# Editing a minibinder against a bacterial TetR-family transcriptional regulator

Target sequence: MPKAETNSEKVDETTPRSARKRQAIVEAATEIFLINGYLGTNMDEIAARSAVSKQTVYKHFSSKEALFVEIVSSLTDRTGDRVHGDAPPADPDNLAAYLEDYAFRQLYIVLNPRIMQLRRLVIGEVPRFPELARVLYERGPLRAIGILASLFETLKAQGLLEFDDAIVAASHFNWLVMSTPLNQAMLLGDDAIPGPDALRKEARDGVKVFLAAYGR

Starting binder: SNEDLLDMYDGFTSDDLEDLAEMFIILMRMYLEMRRDPDSDPEDLRRARDALFDLLDRIFGGKDEDGRPFGV

Predicted starting complex, target first:
Amino acid sequence: MPKAETNSEKVDETTPRSARKRQAIVEAATEIFLINGYLGTNMDEIAARSAVSKQTVYKHFSSKEALFVEIVSSLTDRTGDRVHGDAPPADPDNLAAYLEDYAFRQLYIVLNPRIMQLRRLVIGEVPRFPELARVLYERGPLRAIGILASLFETLKAQGLLEFDDAIVAASHFNWLVMSTPLNQAMLLGDDAIPGPDALRKEARDGVKVFLAAYGR
Amino acid sequence: SNEDLLDMYDGFTSDDLEDLAEMFIILMRMYLEMRRDPDSDPEDLRRARDALFDLLDRIFGGKDEDGRPFGV
Repeated sequence: MPKAETNSEKVDETTPRSARKRQAIVEAATEIFLINGYLGTNMDEIAARSAVSKQTVYKHFSSKEALFVEIVSSLTDRTGDRVHGDAPPADPDNLAAYLEDYAFRQLYIVLNPRIMQLRRLVIGEVPRFPELARVLYERGPLRAIGILASLFETLKAQGLLEFDDAIVAASHFNWLVMSTPLNQAMLLGDDAIPGPDALRKEARDGVKVFLAAYGR
Repeated sequence: SNEDLLDMYDGFTSDDLEDLAEMFIILMRMYLEMRRDPDSDPEDLRRARDALFDLLDRIFGGKDEDGRPFGV
């Protein structure tokens, strides 16, 4: 339970103690926002929950909006240093199995209830918040197709694929695999998300068509 | 290495992606409340929007444990 901390030791400190108070405020704000909603939360409640004075809260954050920004930013920043990996090398003796695994993993990760809820929220906001949908498109499918195109350039150099335009080939691969199950999940709800066996079949069927057009 | 260690260095596991997506949905709904509040400062709205875009980029810009992208 929060403790009242009304003495001056926190207000004037630029120390680890001050950093702990800032974090306590952020944690309390997160909890209260989840319970009361954004509009139903005020800075007095946050001070009470975090066991610091109102003055201390305002020293760290000028407004609820500033706290909201910090909460979102802390989630974005909580990953530490990252090691960027590349996709595993293709097996030239079994290109179909390689591409099927690639497609299945993409289907499995993207077609889950939380991601579908997020996509439906963004789609529903297009009239009022089109820039959000643009970010989702650019950072989701557009980025993924670009990465896949780079992989396909490697496969072409190995003599395993043939195409004129890597982006076009990657786009064809992506939508041959994703179109039906994604459309079903977005429109019919979470109960329509195919199980793993069905997703493997979608991957096999899409890759079969892709390799008929692009395989060597 | 273990899923927990991969969360910190190689991107997100499927479970971490679900957690971040859930948090994004909650925070986006709060942002929509902030937009409807006539007293919201336009600069605060802009900062909140940009923070949400960065979080969305984190969600879709990750790769699985084998380096394959999540996005579609």

Every structure and binding outcome here comes from computation, not measurement.

## L17F and L52T

Q: Binder L17, in helix 2, rests against target I115, and binder L52, in helix 3, against target F68 and V72. What happens to binding with L17F and L52T?

A: Predicted binding falls far below that of the parent (the best design so far, here the starting binder). The variant cannot be placed reliably on the target. Extra bulk at 17 or a smaller, more polar residue at 52 could each spoil a hydrophobic fit.

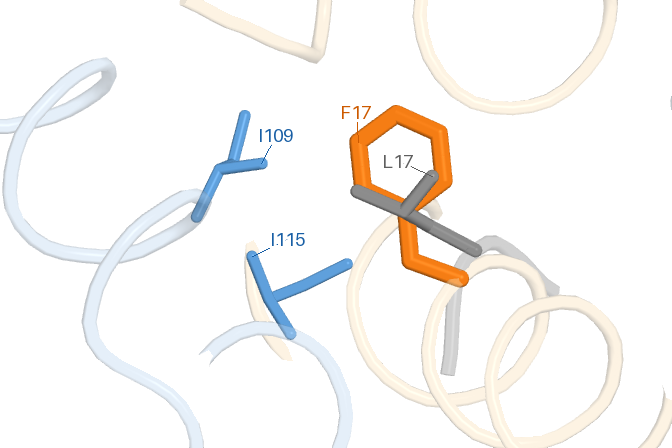
L17F near target I109 and I115, with the old side chain gray, the new one orange and target residues blue. Here and below, any dashes link polar atoms that lie close in one sampled model; the description keeps to bonds found in a majority of the models.

## D66N and R68I

Q: In the binder's C-terminal loop, D66 touches target P88 and forms a salt bridge with R105. Binder R68 pairs with target D101 and touches P88, Y102 and the like-charged R105. Do D66N and R68I weaken the interaction?

A: No, it is predicted to tighten, and this variant becomes the parent. N66 makes little contact, while I68 nestles against target Y102, R105, Q106 and I109. Nonpolar packing and relief of charge repulsion may outweigh the lost salt bridges, though the edits are not tested separately.

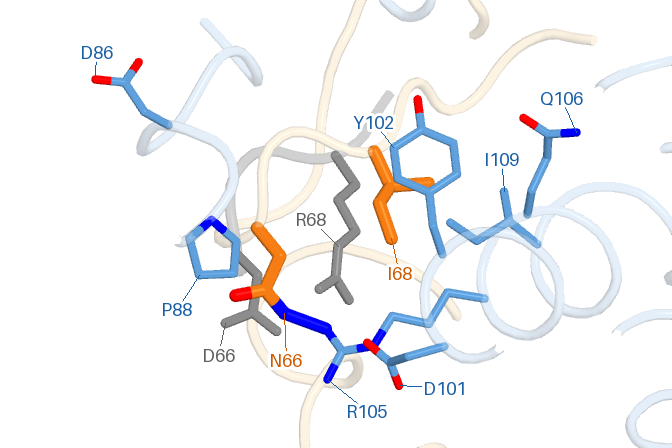
R68I and D66N near target D101, Y102, R105, Q106 and I109.

## M30A

Q: Binder M30, in helix 2, lies against target F33, L34, Y38 and F68. Is complex formation favored or disfavored by M30A?

A: Neither, by prediction, so the parent stays. A30 reaches only target Y38. New contacts elsewhere, including a salt bridge from binder D16 to target R78, may offset the lost packing.

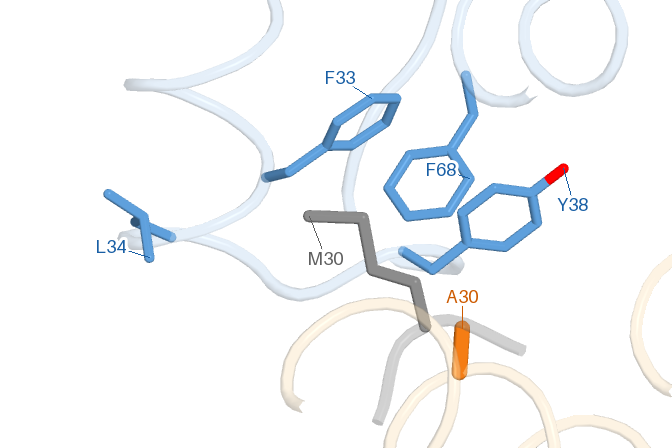
M30A with target F33, L34, Y38 and F68.

## R35E

Q: Binder R35, in helix 2, hydrogen-bonds to the backbone of target R128 and touches F129. Does R35E make the binder less effective?

A: No, it is modelled as about equally effective and is not kept. E35 forms a salt bridge with target R128, apparently trading one polar contact for another of similar value.

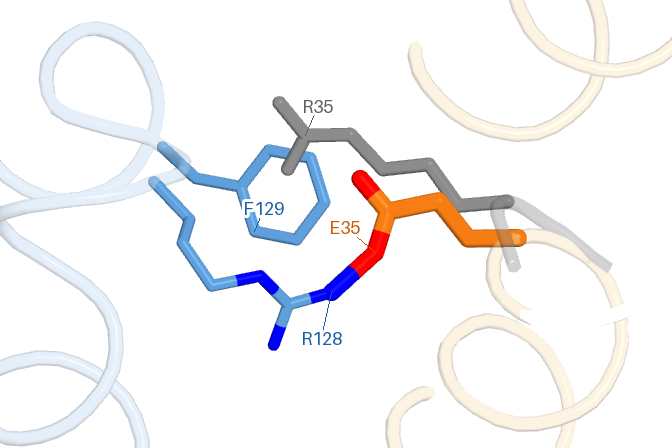
R35E beside target R128 and F129.

## R47Q and N66D

Q: Binder R47, in helix 3, grazes target V69, and loop residue N66 brushes target D86, A87, P88 and R105. What is the expected effect of R47Q and N66D?

A: Binding is expected to change little, and the parent stays. Q47 remains marginal, while D66 regains the salt bridge with target R105. This hints that the earlier gain owes more to R68I than to D66N, although R47Q clouds the comparison.

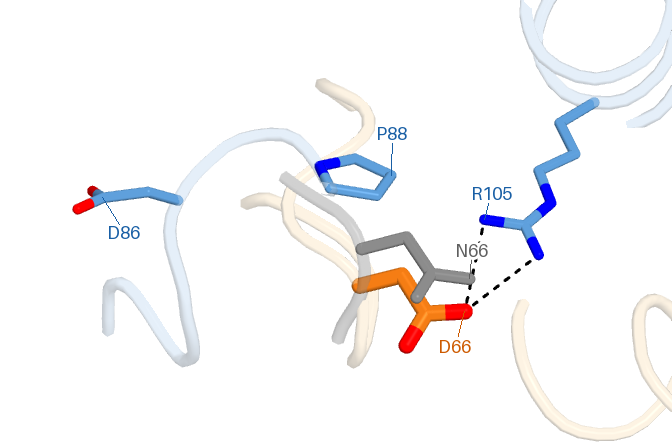
N66D near target D86, P88 and R105.

## P69M

Q: Binder P69, in the C-terminal loop, contacts target A144 and I147. Does P69M hurt binding?

A: No, it is computed to be essentially neutral and is not carried forward. M69 keeps those contacts and adds target R143, but binder K63 loses target I147. Either nonpolar side chain seems adequate here.

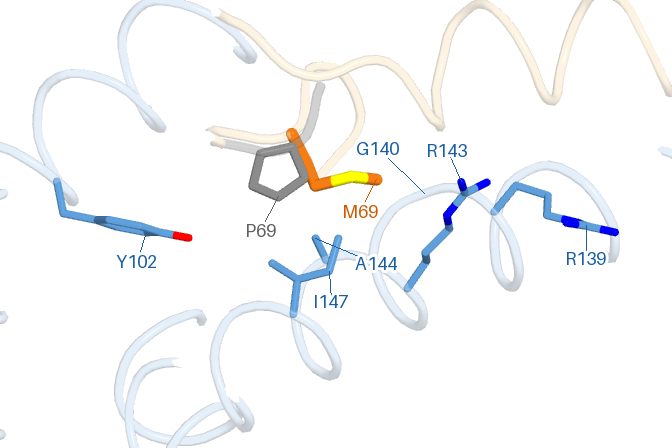
P69M with target R143, A144 and I147.

## F12L

Q: Binder F12, in the loop after helix 1, only skims target R82. What happens to binding with F12L?

A: Predicted binding increases, giving a new parent. L12 settles against target L75. Helix 1 also changes partners: it gives up target P196, F104 and Y108, and binder N2, L6 and Y9 meet target I35, E31 and T30, respectively. The smaller, flexible leucine may allow this arrangement while finding a hydrophobic neighbor of its own.

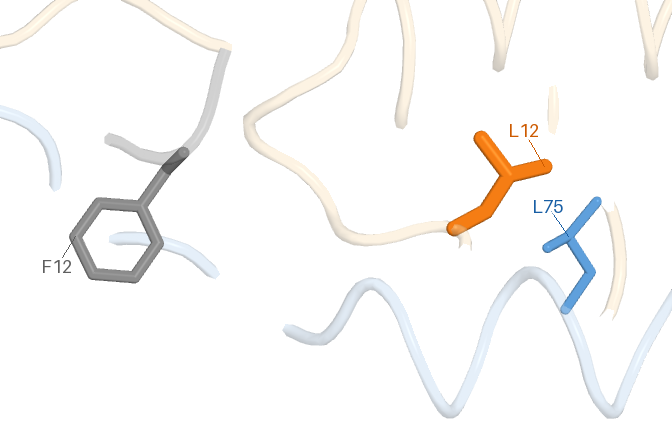
F12L beside target L75, with the old binder laid onto the new pose.

## F53E

Q: Binder F53, in helix 3, lies against target F129, E131, L132 and V135. Does F53E weaken the interaction?

A: No, the modelled interaction tightens, and the variant becomes the parent. E53 retains only target F129 and E131, and shares the latter's negative charge, so its own contacts do not explain the gain. Adjustments nearby may contribute: binder F24 reaches target L132, and binder R35 forms a salt bridge with target E125.

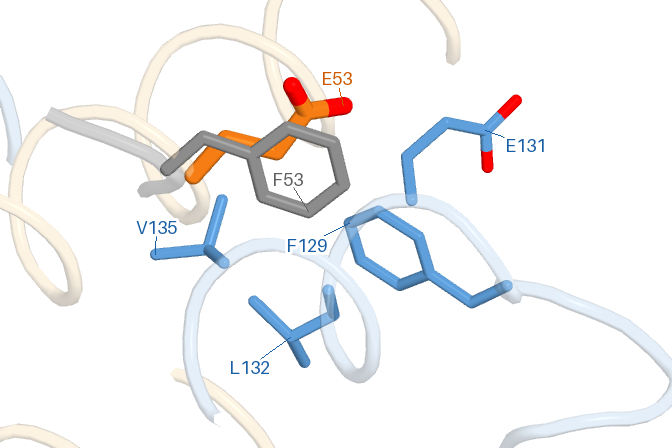
F53E with target F129, E131, L132 and V135.

## F70Y

Q: Binder F70, in the C-terminal loop, lightly touches target I109 and V110. Is complex formation favored or disfavored by F70Y?

A: Neither, according to the prediction, and the parent is retained. Y70 just brushes the same residues and target H84. Its added hydroxyl finds no steady hydrogen bond to the target, which probably explains the indifference.

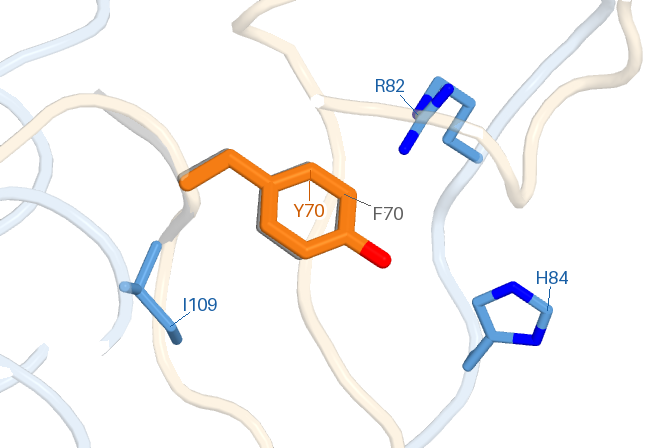
F70Y near target R82, H84 and I109.

## L17E and N66L

Q: Binder L17 contacts target I115, while binder N66 now shares a backbone hydrogen bond with target A87. Do L17E and N66L make the binder less effective?

A: Yes, it is predicted to be far less effective, and both edits are dropped. No dependable placement emerges. A charge is a poor match for target I115, and the setback with L17F also suggests that leucine fits specifically. However, position 17 is never changed alone, so N66L may be responsible here.

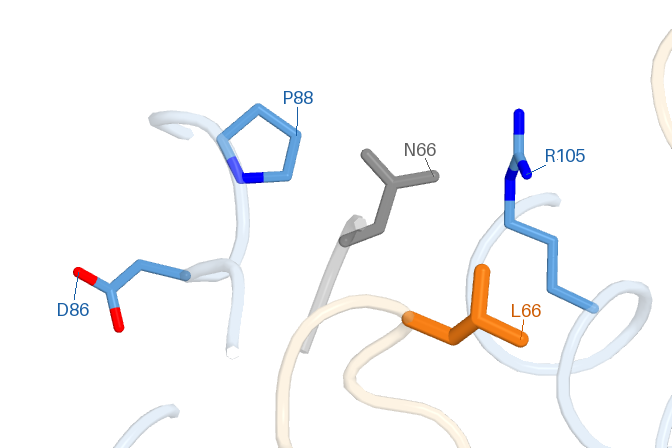
N66L near target D86, P88 and R105, with the variant laid onto the parent's pose.

## D57G

Q: Binder D57, in helix 3, forms a salt bridge with target R139. What is the expected effect of D57G?

A: Next to none is expected, so the parent stays. The backbone of G57 hydrogen-bonds to target R139, and binder F60 gains contact with that arginine. These replacements may be why the salt bridge appears dispensable.

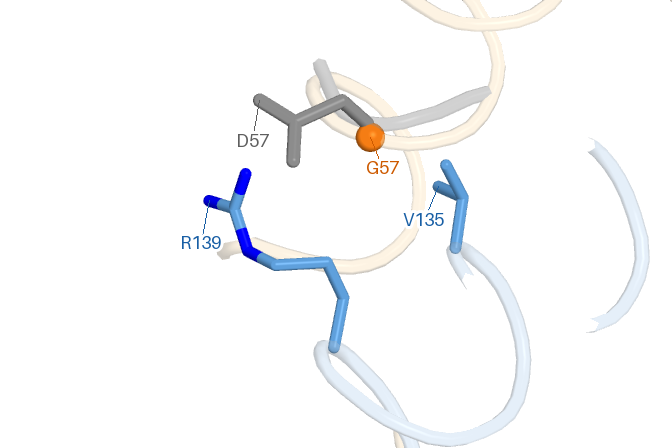
D57G beside target V135 and R139.

## I26M and F60W

Q: Binder I26, in helix 2, grazes target L34. Binder F60, in helix 3, sits against target I115, L118 and L136, with a backbone hydrogen bond to R143. Do I26M and F60W hurt binding?

A: Yes, predicted binding suffers, and neither is kept. M26 reaches target F68. W60 holds target I115, L118 and the hydrogen bond, but exchanges L136 for R139 and G140. The larger ring may fit this hydrophobic patch less well, though I26M could also be the cause.

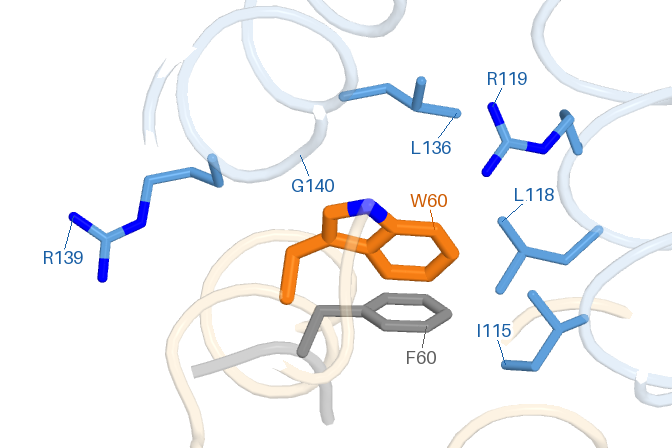
F60W with target I115, L118, L136, R139 and G140.

## L27V and G71A

Q: Binder L27, in helix 2, contacts target F68 and V72, while binder G71, in the C-terminal loop, skims target R139, G140 and P141. What happens to binding with L27V and G71A?

A: Computed binding decreases sharply, and the parent stands. V27 loses target V72, A71 makes only glancing contacts, and helix 1 lets go of target T30, E31 and I35. Valine may be too short, or alanine may restrict a loop that needs glycine's flexibility.

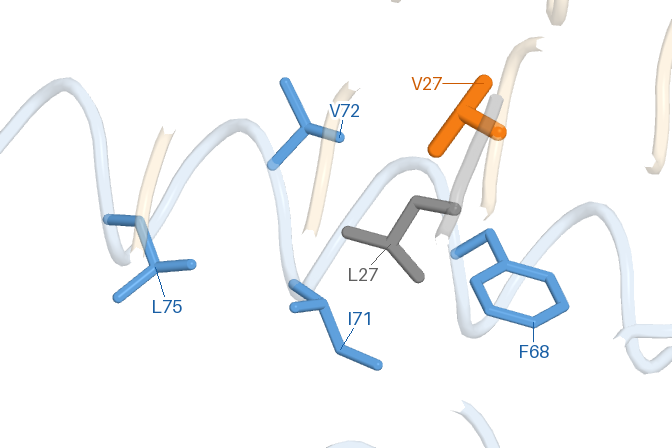
L27V with target F68, I71, V72 and L75.

## L52D

Q: In the current parent, binder L52 rests against target V72 and F129. Does L52D weaken the interaction?

A: Yes, the predicted interaction is much weaker, and the edit is discarded. D52 scarcely reaches target F129 and L132, the binder shifts, and helix 1 loses target T30, E31 and I35. A short, charged side chain probably cannot replace leucine among these nonpolar residues. The earlier result with L52T is consistent with a need for hydrophobic bulk.

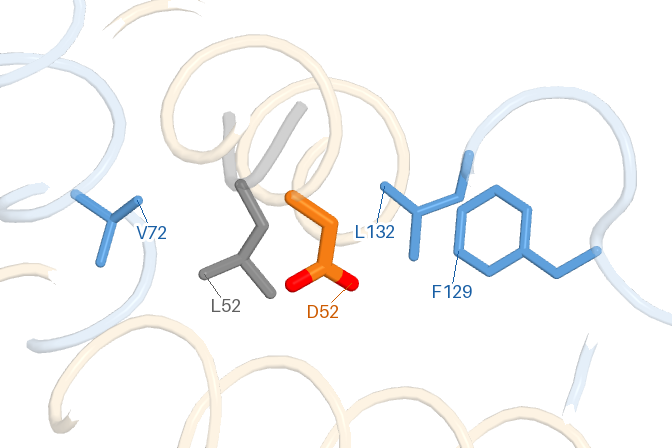
L52D near target V72, F129 and L132.

## L6R and G67R

Q: Binder L6, in helix 1, touches target E31. Binder G67, in the C-terminal loop, lies loosely near target G85, D86, A87, Y102 and I147. Is complex formation favored or disfavored by L6R and G67R?

A: It is predicted to be disfavored, so the parent stays. R6 only brushes target Y108, and R67 finds no lasting partner. The binder shifts, with Y9 leaving target T30 and L34 for F104, R105 and Y108. Either arginine might unsettle the arrangement that appeared with F12L.

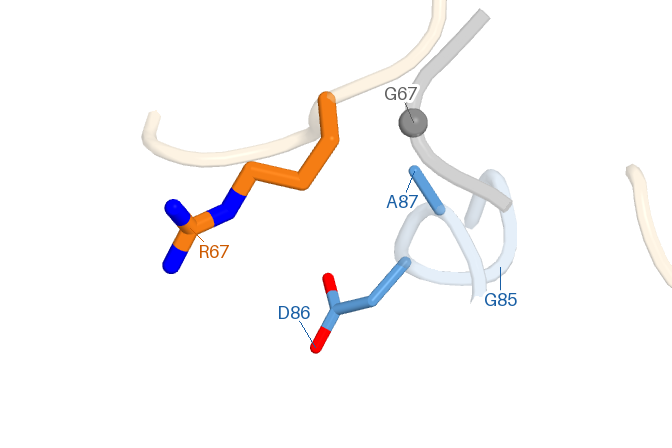
G67R near target G85, D86 and A87.

## E18W and L27V

Q: In helix 2, binder E18 touches target N112, and binder L27 contacts target F68 and V72. Do E18W and L27V make the binder less effective?

A: Yes, it is modelled as less effective, and neither edit is kept. W18 adds target R114, but V27 again misses target V72, and helix 1 again loses T30, E31 and I35. The repetition points toward valine being too short, although L27V is never tested alone.

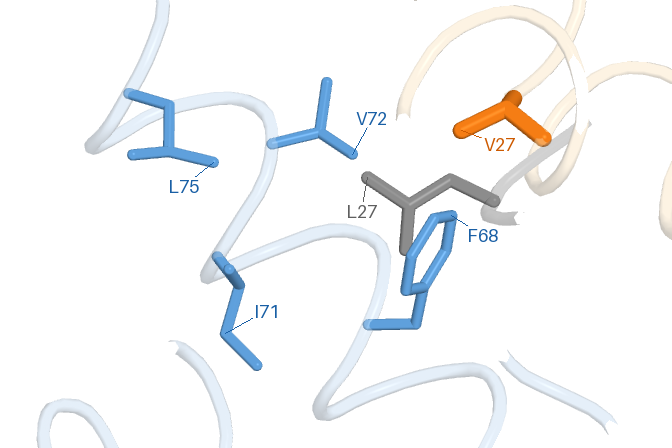
L27V beside target F68, I71, V72 and L75.

## The resulting design

The best design carries F12L, F53E, D66N and R68I. It is predicted to bind far better than the starting binder, with a confidently modelled interface.

Final binder: SNEDLLDMYDGLTSDDLEDLAEMFIILMRMYLEMRRDPDSDPEDLRRARDALEDLLDRIFGGKDENGIPFGV

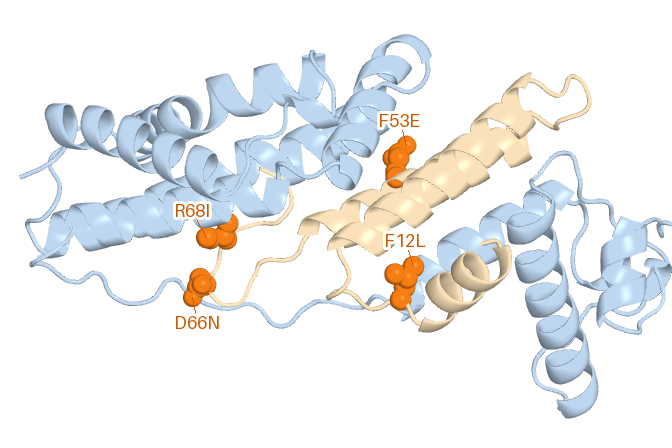
The whole final complex, with the target pale blue, the binder pale orange and side chains that differ from the start as orange spheres.

## What this target wants from a binder

The predictions favor a hydrophobic core built from helices 2 and 3. The clearest requirement is at binder 52, where leucine meets target V72 and F129. Paired edits suggest also keeping L17 against target I115, L27 against F68 and V72, and F60 against I115, L118 and L136. Binder F24, I25, M28, L55 and L56 extend this core in the model but are untested.

Around the core, the predictions favor leucine at binder 12 beside target L75, with helix 1 lying along target T30, E31 and I35. They also favor isoleucine at 68, introduced alongside N66, against target Y102, R105, Q106 and I109. Glutamate outperforms phenylalanine at 53 for unclear reasons.

Binder positions 30, 35, 57, 69 and 70 tolerate the replacements tried, and adding a salt bridge brings no evident predicted gain. Above all, avoid a short, charged residue at 52. More tentatively, avoid replacing L17, shortening L27, enlarging F60, or placing arginines at 6 and 67.